User: What surface does this minibinder cover? The target is a response regulatory domain-containing protein from Bacteroidota.

Target: MSHNKLRCIILDDEIPSLKFLKILLDQVENVEIVKVFNDPLAVVREYKELEFDFCILDIEMPQLTGFDLAEILQDYPIIFATAYKQYASEAFNINAVDYITKPISLQRLKQAVDKVRIQVSKSVVSEQPYAQFNTDKGKALIHFDRVLFIRNSDVDSRDKVFFFDDDTDVMVKNISFGGLLAILPASGFIRINKREIISLRIVKFFNSEEIVTTLKDQLDKPLVLGLSETYRKTFMELITAGG

Starting binder: YSRTFRETPKLFGMFLEQSKQGLDPQNIRLFIQLLRELAAEARPREREIINGMIRRLQGILVIAEAIEAARNQ

Folding the sequences together gives this model.
């Protein structure tokens, strides 16, 4: 996934308006038009097969209004483009990102796209390659690409044991799994039960109840970890989204 | 007249009205680009009318560029 490149579909039933919007979007950095539509029914038929981040929609069209289509596309950021100012209150009620009067100016379009970038970036989890922790050995800088899994301390449930790819471990003091999930790269780590967070890179096989890892246990057999009911849905969603 | 041509004067009129609120040379240049693309696909009579729109915007562009240059001095 490109972090800065946004993909959009555009819809207007008037060809000159569509062509002008294409010319304007060519001047906007890091935006790609996936498909141009002049028929709202074609959008309804095809949008599920397209990969895009936001829409630019005209409101007044003969078959479906842009507001009708926005209800169908409600999971996507929407910029409305229209000849008429009176629709602004309805656009607000639908939670449109922005509402632009035609003919669209380049500056106004850039402002609207910037609002989309802000909205999309708020849903992106920050990924830091390392963080500082207080440990039983003092302050440590822990690189997350070296962490295989994290488990509750047997001694104090406020503490967590980090296991590394060099067969070492360290006890990180006074941190919750919730606090760890806020720091760890969300794309690479997941809580699988009340006692454990794992790196996805150690997952070899899985079912609804168990995860077979690439690691070995004390008897040189595959390390198998429990996937509890509470965390099962989130785990399955993360694995499916990646693939 | 084609459907695309019938929609063009409406958009041109709206652009002229918007331009009265502030002349921005880049928006004018981009709209001229649109009109050139539409003229290239237009029927001969339609093309003549679109070319008239282009000439009118070219005149407005000269004024817009002069104002921008004066503001940058």

Expert: It covers a target helix bearing P16, K19, F20 and I23, plus the loops around E14, A83 and P103, using its own first two helices. All structures and binding outcomes here are predictions, with nothing measured.

User: What do the binder replacements M14W and L30E do?

Expert: They are expected to hurt badly, and no reliable pose emerges. M14 lay against the target's A83, K102 and P103, and L30 against its I23, L24, Q27 and L106. Tryptophan may be too bulky, or glutamate too polar for that greasy patch.

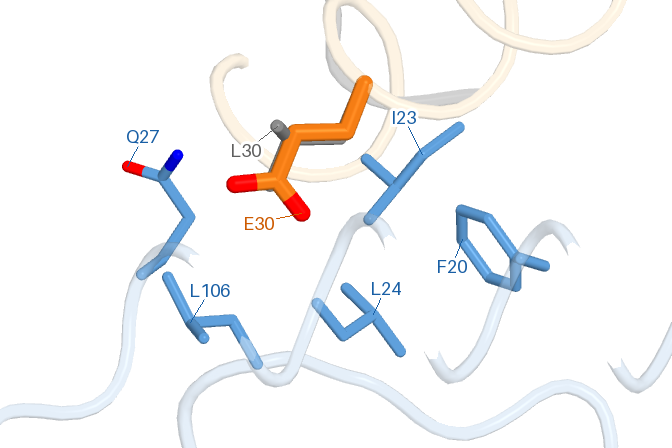
L30E overlaid on the earlier pose near I23, L24 and L106, with the old side chain gray, the new one orange and target residues blue. These views use one predicted model apiece and draw its polar contacts as dashes; the text follows the consensus of the predictions, so the two can differ.

User: And F15T with E37D?

Expert: This design heavily underperforms in silico, with no dependable pose. F15 rested on the target's P103 and E37 on its I23. Both replacements are shorter and may fall out of reach.

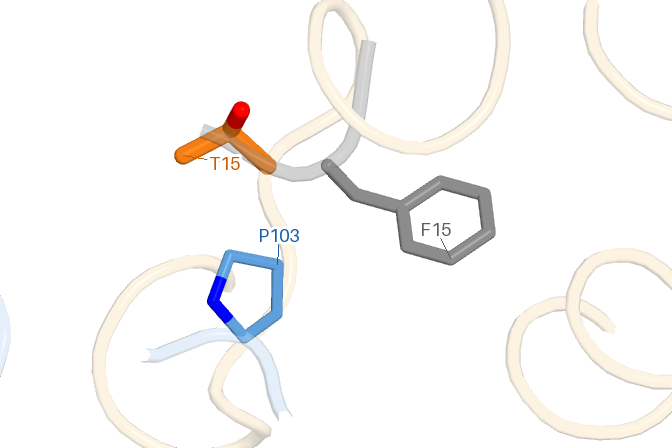
F15T overlaid on the earlier pose beside the target's P103.

User: What about M14S and E37F?

Expert: The pair is expected to hurt greatly, leaving the binder's placement uncertain. Serine probably cannot fill methionine's space by the target's P103, but the new ring near its I23 could also be responsible.

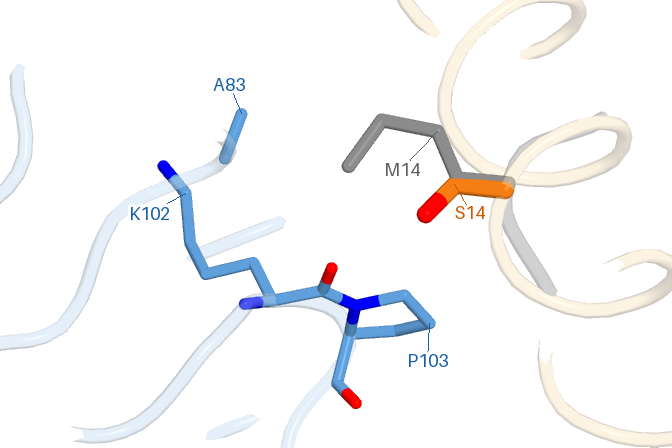
M14S overlaid on the earlier pose by the target's A83, K102 and P103.

User: How does E41L fare alone?

Expert: It underperforms in silico by a wide margin. E41, on the second helix, formed a salt bridge with the target's K19, which leucine only grazes. That suggests the charge pairing matters.

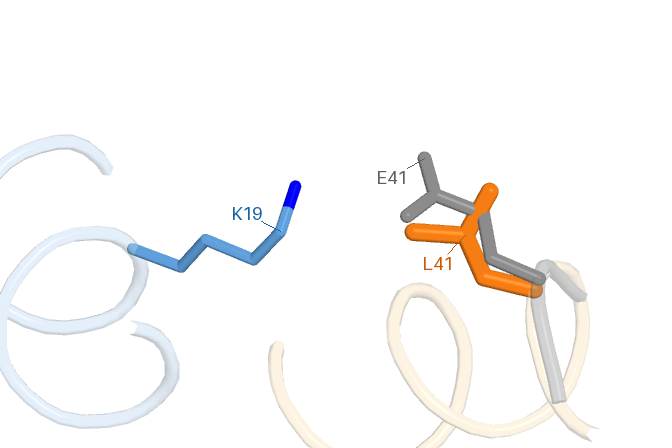
E41L beside the target's K19.

User: K10D together with F31Y?

Expert: Expect these to hurt severely; no trustworthy pose is found. K10 paired with the target's E14, which aspartate would repel, while tyrosine adds a polar hydroxyl where F31 met the target's F20. Either could explain it.

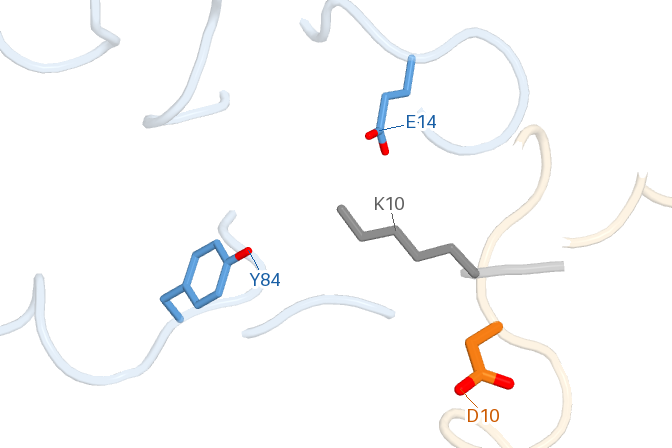
K10D overlaid on the earlier pose near the target's E14 and Y84.

User: What happens with F15M and E37Y?

Expert: The design again underperforms sharply in silico and lacks a reliable pose. Methionine gives up the flat ring against the target's P103, and tyrosine adds bulk by its I23. Their effects cannot be separated.

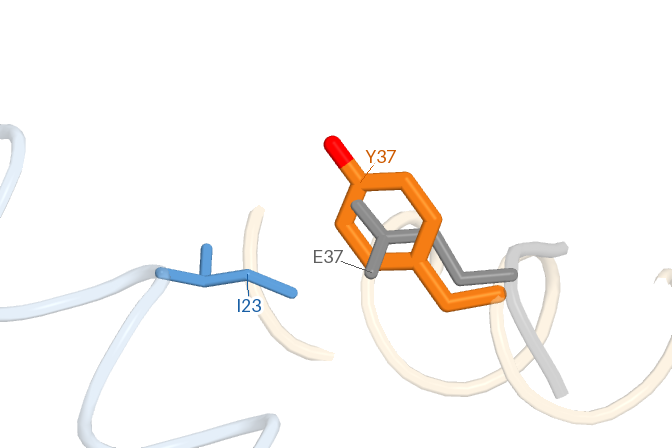
E37Y overlaid on the earlier pose next to the target's I23.

User: And E7Q with L11F?

Expert: This design outperforms the start in silico and becomes the running best. Q7 keeps glutamate's packing and its hydrogen bond to the target's I15 backbone, without a like charge beside the target's E14. L11 touched only the target's P16, whereas F11 also reaches S17, F20 and P103. Less repulsion and fuller packing may both contribute, although the binder's L38 loses touch with P16.

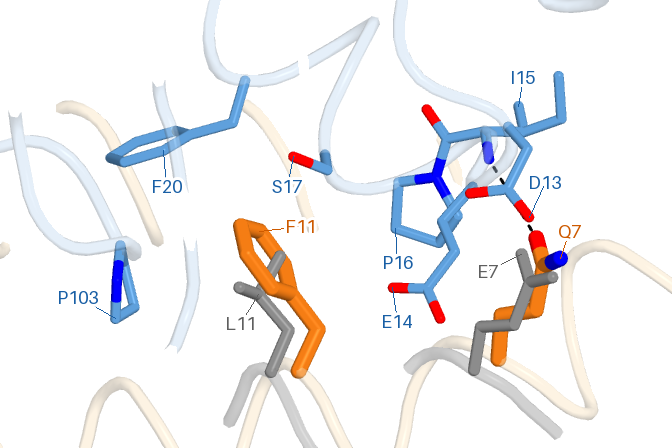
E7Q and L11F among the target's E14, I15, P16, S17, F20 and P103.

User: On that background, what do L30I and F31L do?

Expert: They are expected to hurt a great deal, and the pose becomes uncertain. Both stay hydrophobic, so shape may matter: isoleucine branches closer to the backbone by the target's I23, and leucine offers no ring to its F20.

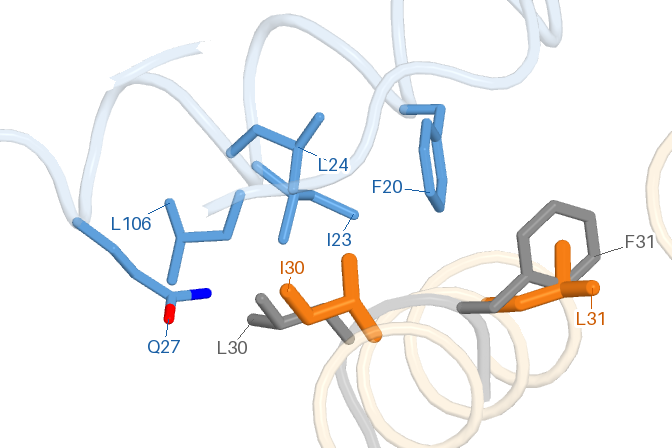
L30I and F31L near the target's F20, I23, L24 and L106.

User: What about Q26K?

Expert: In silico, it greatly underperforms the running best. Q26 only brushed the target's Q27 and L106 in that design. Lysine settles against L106 but comes close to the target's K110, so repulsion probably outweighs the packing.

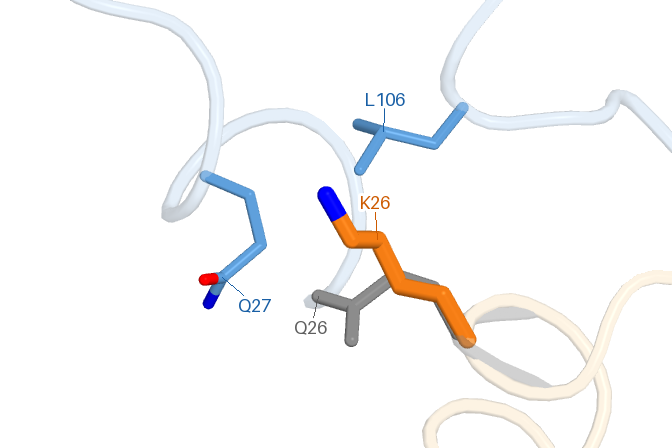
Q26K beside the target's Q27 and L106.

User: And F31W plus L34K?

Expert: These are expected to hurt badly, with no credible pose. L34 sat against the target's K19, F20 and I23, so lysine would bring positive charge to an oily spot beside another lysine. Tryptophan might also crowd F20.

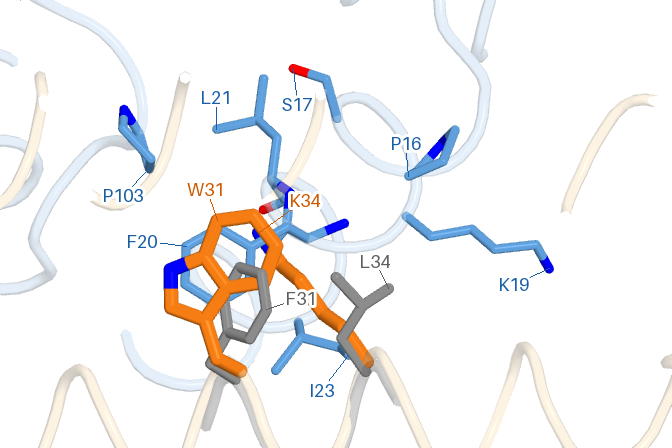
L34K and F31W overlaid on the earlier pose near the target's K19, F20 and I23.

User: How do L30F and L34T fare?

Expert: The design markedly underperforms in silico and has no settled pose. Both leucines touched the target's I23. One becomes bulkier and the other smaller and more polar, and either may spoil the fit.

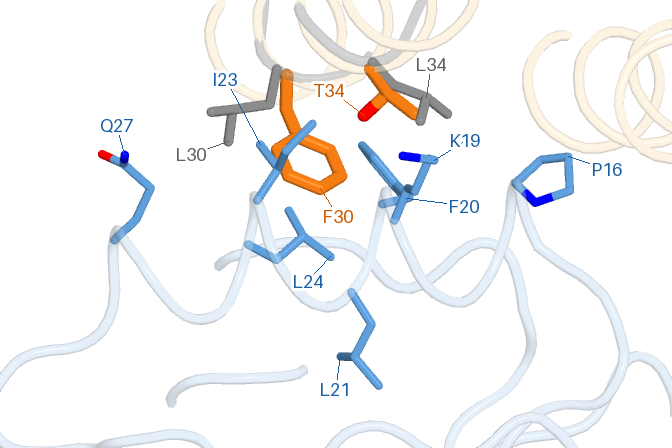
L30F and L34T overlaid on the earlier pose along the target's F20, I23 and L24.

User: What does L38F do?

Expert: It is expected to hurt considerably. Leucine touched the target's K19, and phenylalanine adds P16, but the binder's T4 loses P16 and its E37 loses the target's I23. The larger ring may nudge the binder out of position.

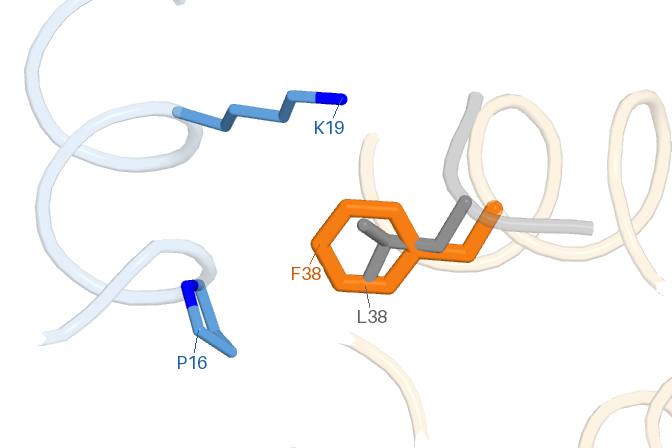
L38F by the target's P16 and K19.

User: And A66K?

Expert: It is expected to help, and joins the running best. Neither alanine nor lysine at this third-helix position keeps steady contact with the target, so the contacts do not explain the gain.

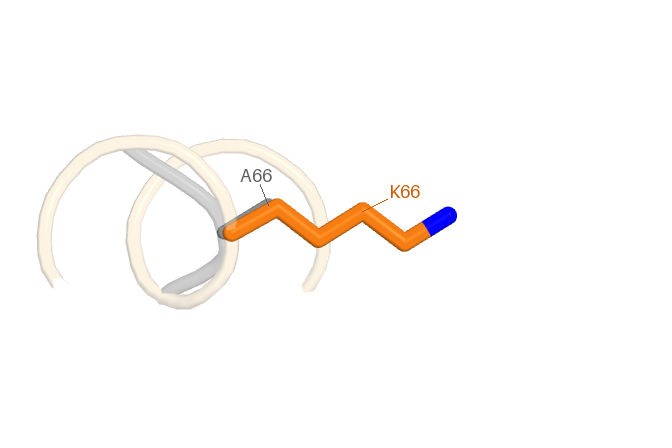
A66K, with no target residue near enough to draw.

User: What about F15Y with L34V?

Expert: This design underperforms the running best by far in silico. Y15 keeps the target's P103, adds F20 and I104, and hydrogen-bonds to the I104 backbone. The binder's Q7 and Q18 gain backbone bonds too, and V34 keeps leucine's partners. However, F11 loses the target's P103 and E37 loses its I23, so the new bonds may come at the cost of fit.

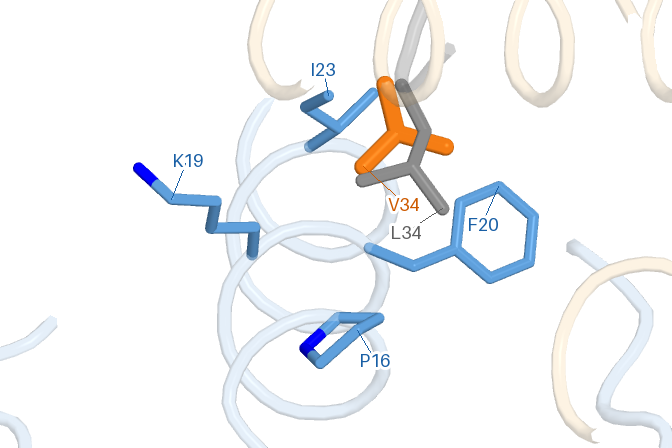
L34V against the target's P16, K19, F20 and I23.

User: How about P9I and G52K?

Expert: The pair outperforms the running best in silico, and both are kept. Neither position steadily touches the target, before or after. The binder's K10 regains its salt bridge to the target's E14, while E37 slips off the target's I23. Proline and glycine tend to weaken helices, so replacing them may steady the first and third.

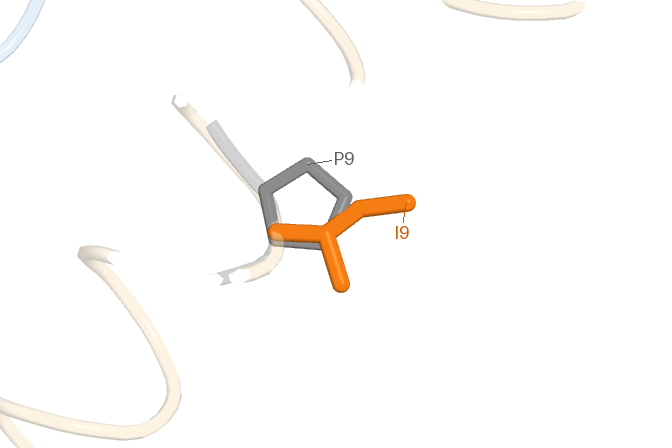
P9I, with no target residue close enough to show.

User: And F11Y with L38P?

Expert: They are expected to hurt severely and are dropped. Y11 keeps phenylalanine's partners and adds the target's K102, but P38 gives up leucine's contacts with the target's P16 and K19. The binder's L30 also loses the target's L106, and E41 its salt bridge. Proline may distort the second helix, though the tyrosine could share the blame.

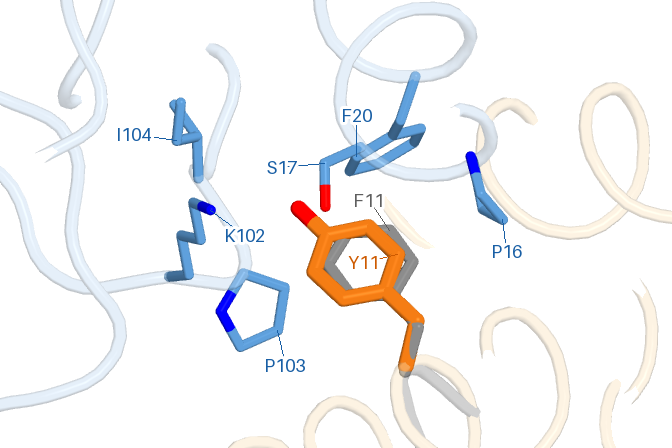
F11Y among the target's P16, S17, F20, K102 and P103.

User: Which design is best overall?

Expert: The one carrying E7Q, P9I, L11F, G52K and A66K. It far outperforms the start in silico, and its interface is confidently predicted.

Final binder: YSRTFRQTIKFFGMFLEQSKQGLDPQNIRLFIQLLRELAAEARPREREIINKMIRRLQGILVIAEKIEAARNQ

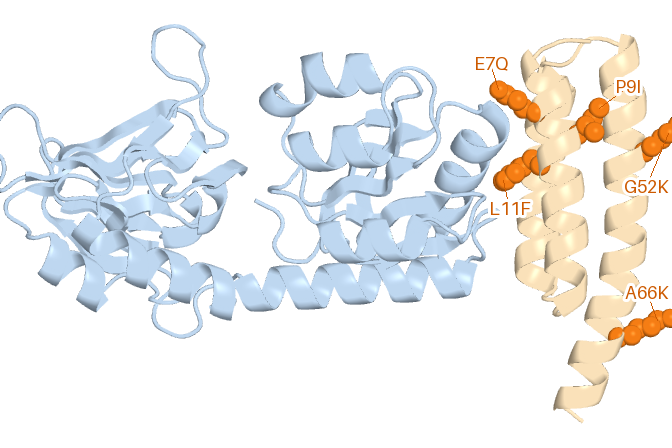
The final complex, with the target pale blue, the binder pale orange and the changed side chains as orange spheres.

User: What does this target want from a binder?

Expert: The predictions favor a closely fitted hydrophobic center. That means phenylalanines at binder positions 11, 15 and 31 over the target's P16, F20 and P103, methionine at 14 by P103, and leucines at 30, 34 and 38 along the target helix. Around it, they favor binder K10 and E41 opposite the target's E14 and K19, a neutral residue at 7, and the amides of Q7, Q18 and N27 bonding to target backbone. Helix-friendly residues away from the interface may help too.

They disfavor losing the negative charge at 41, a positive charge at 26 and extra bulk at 38. Designs that put charge or proline into the center, or resize most of its side chains, also fare poorly, though paired replacements leave the individual causes uncertain.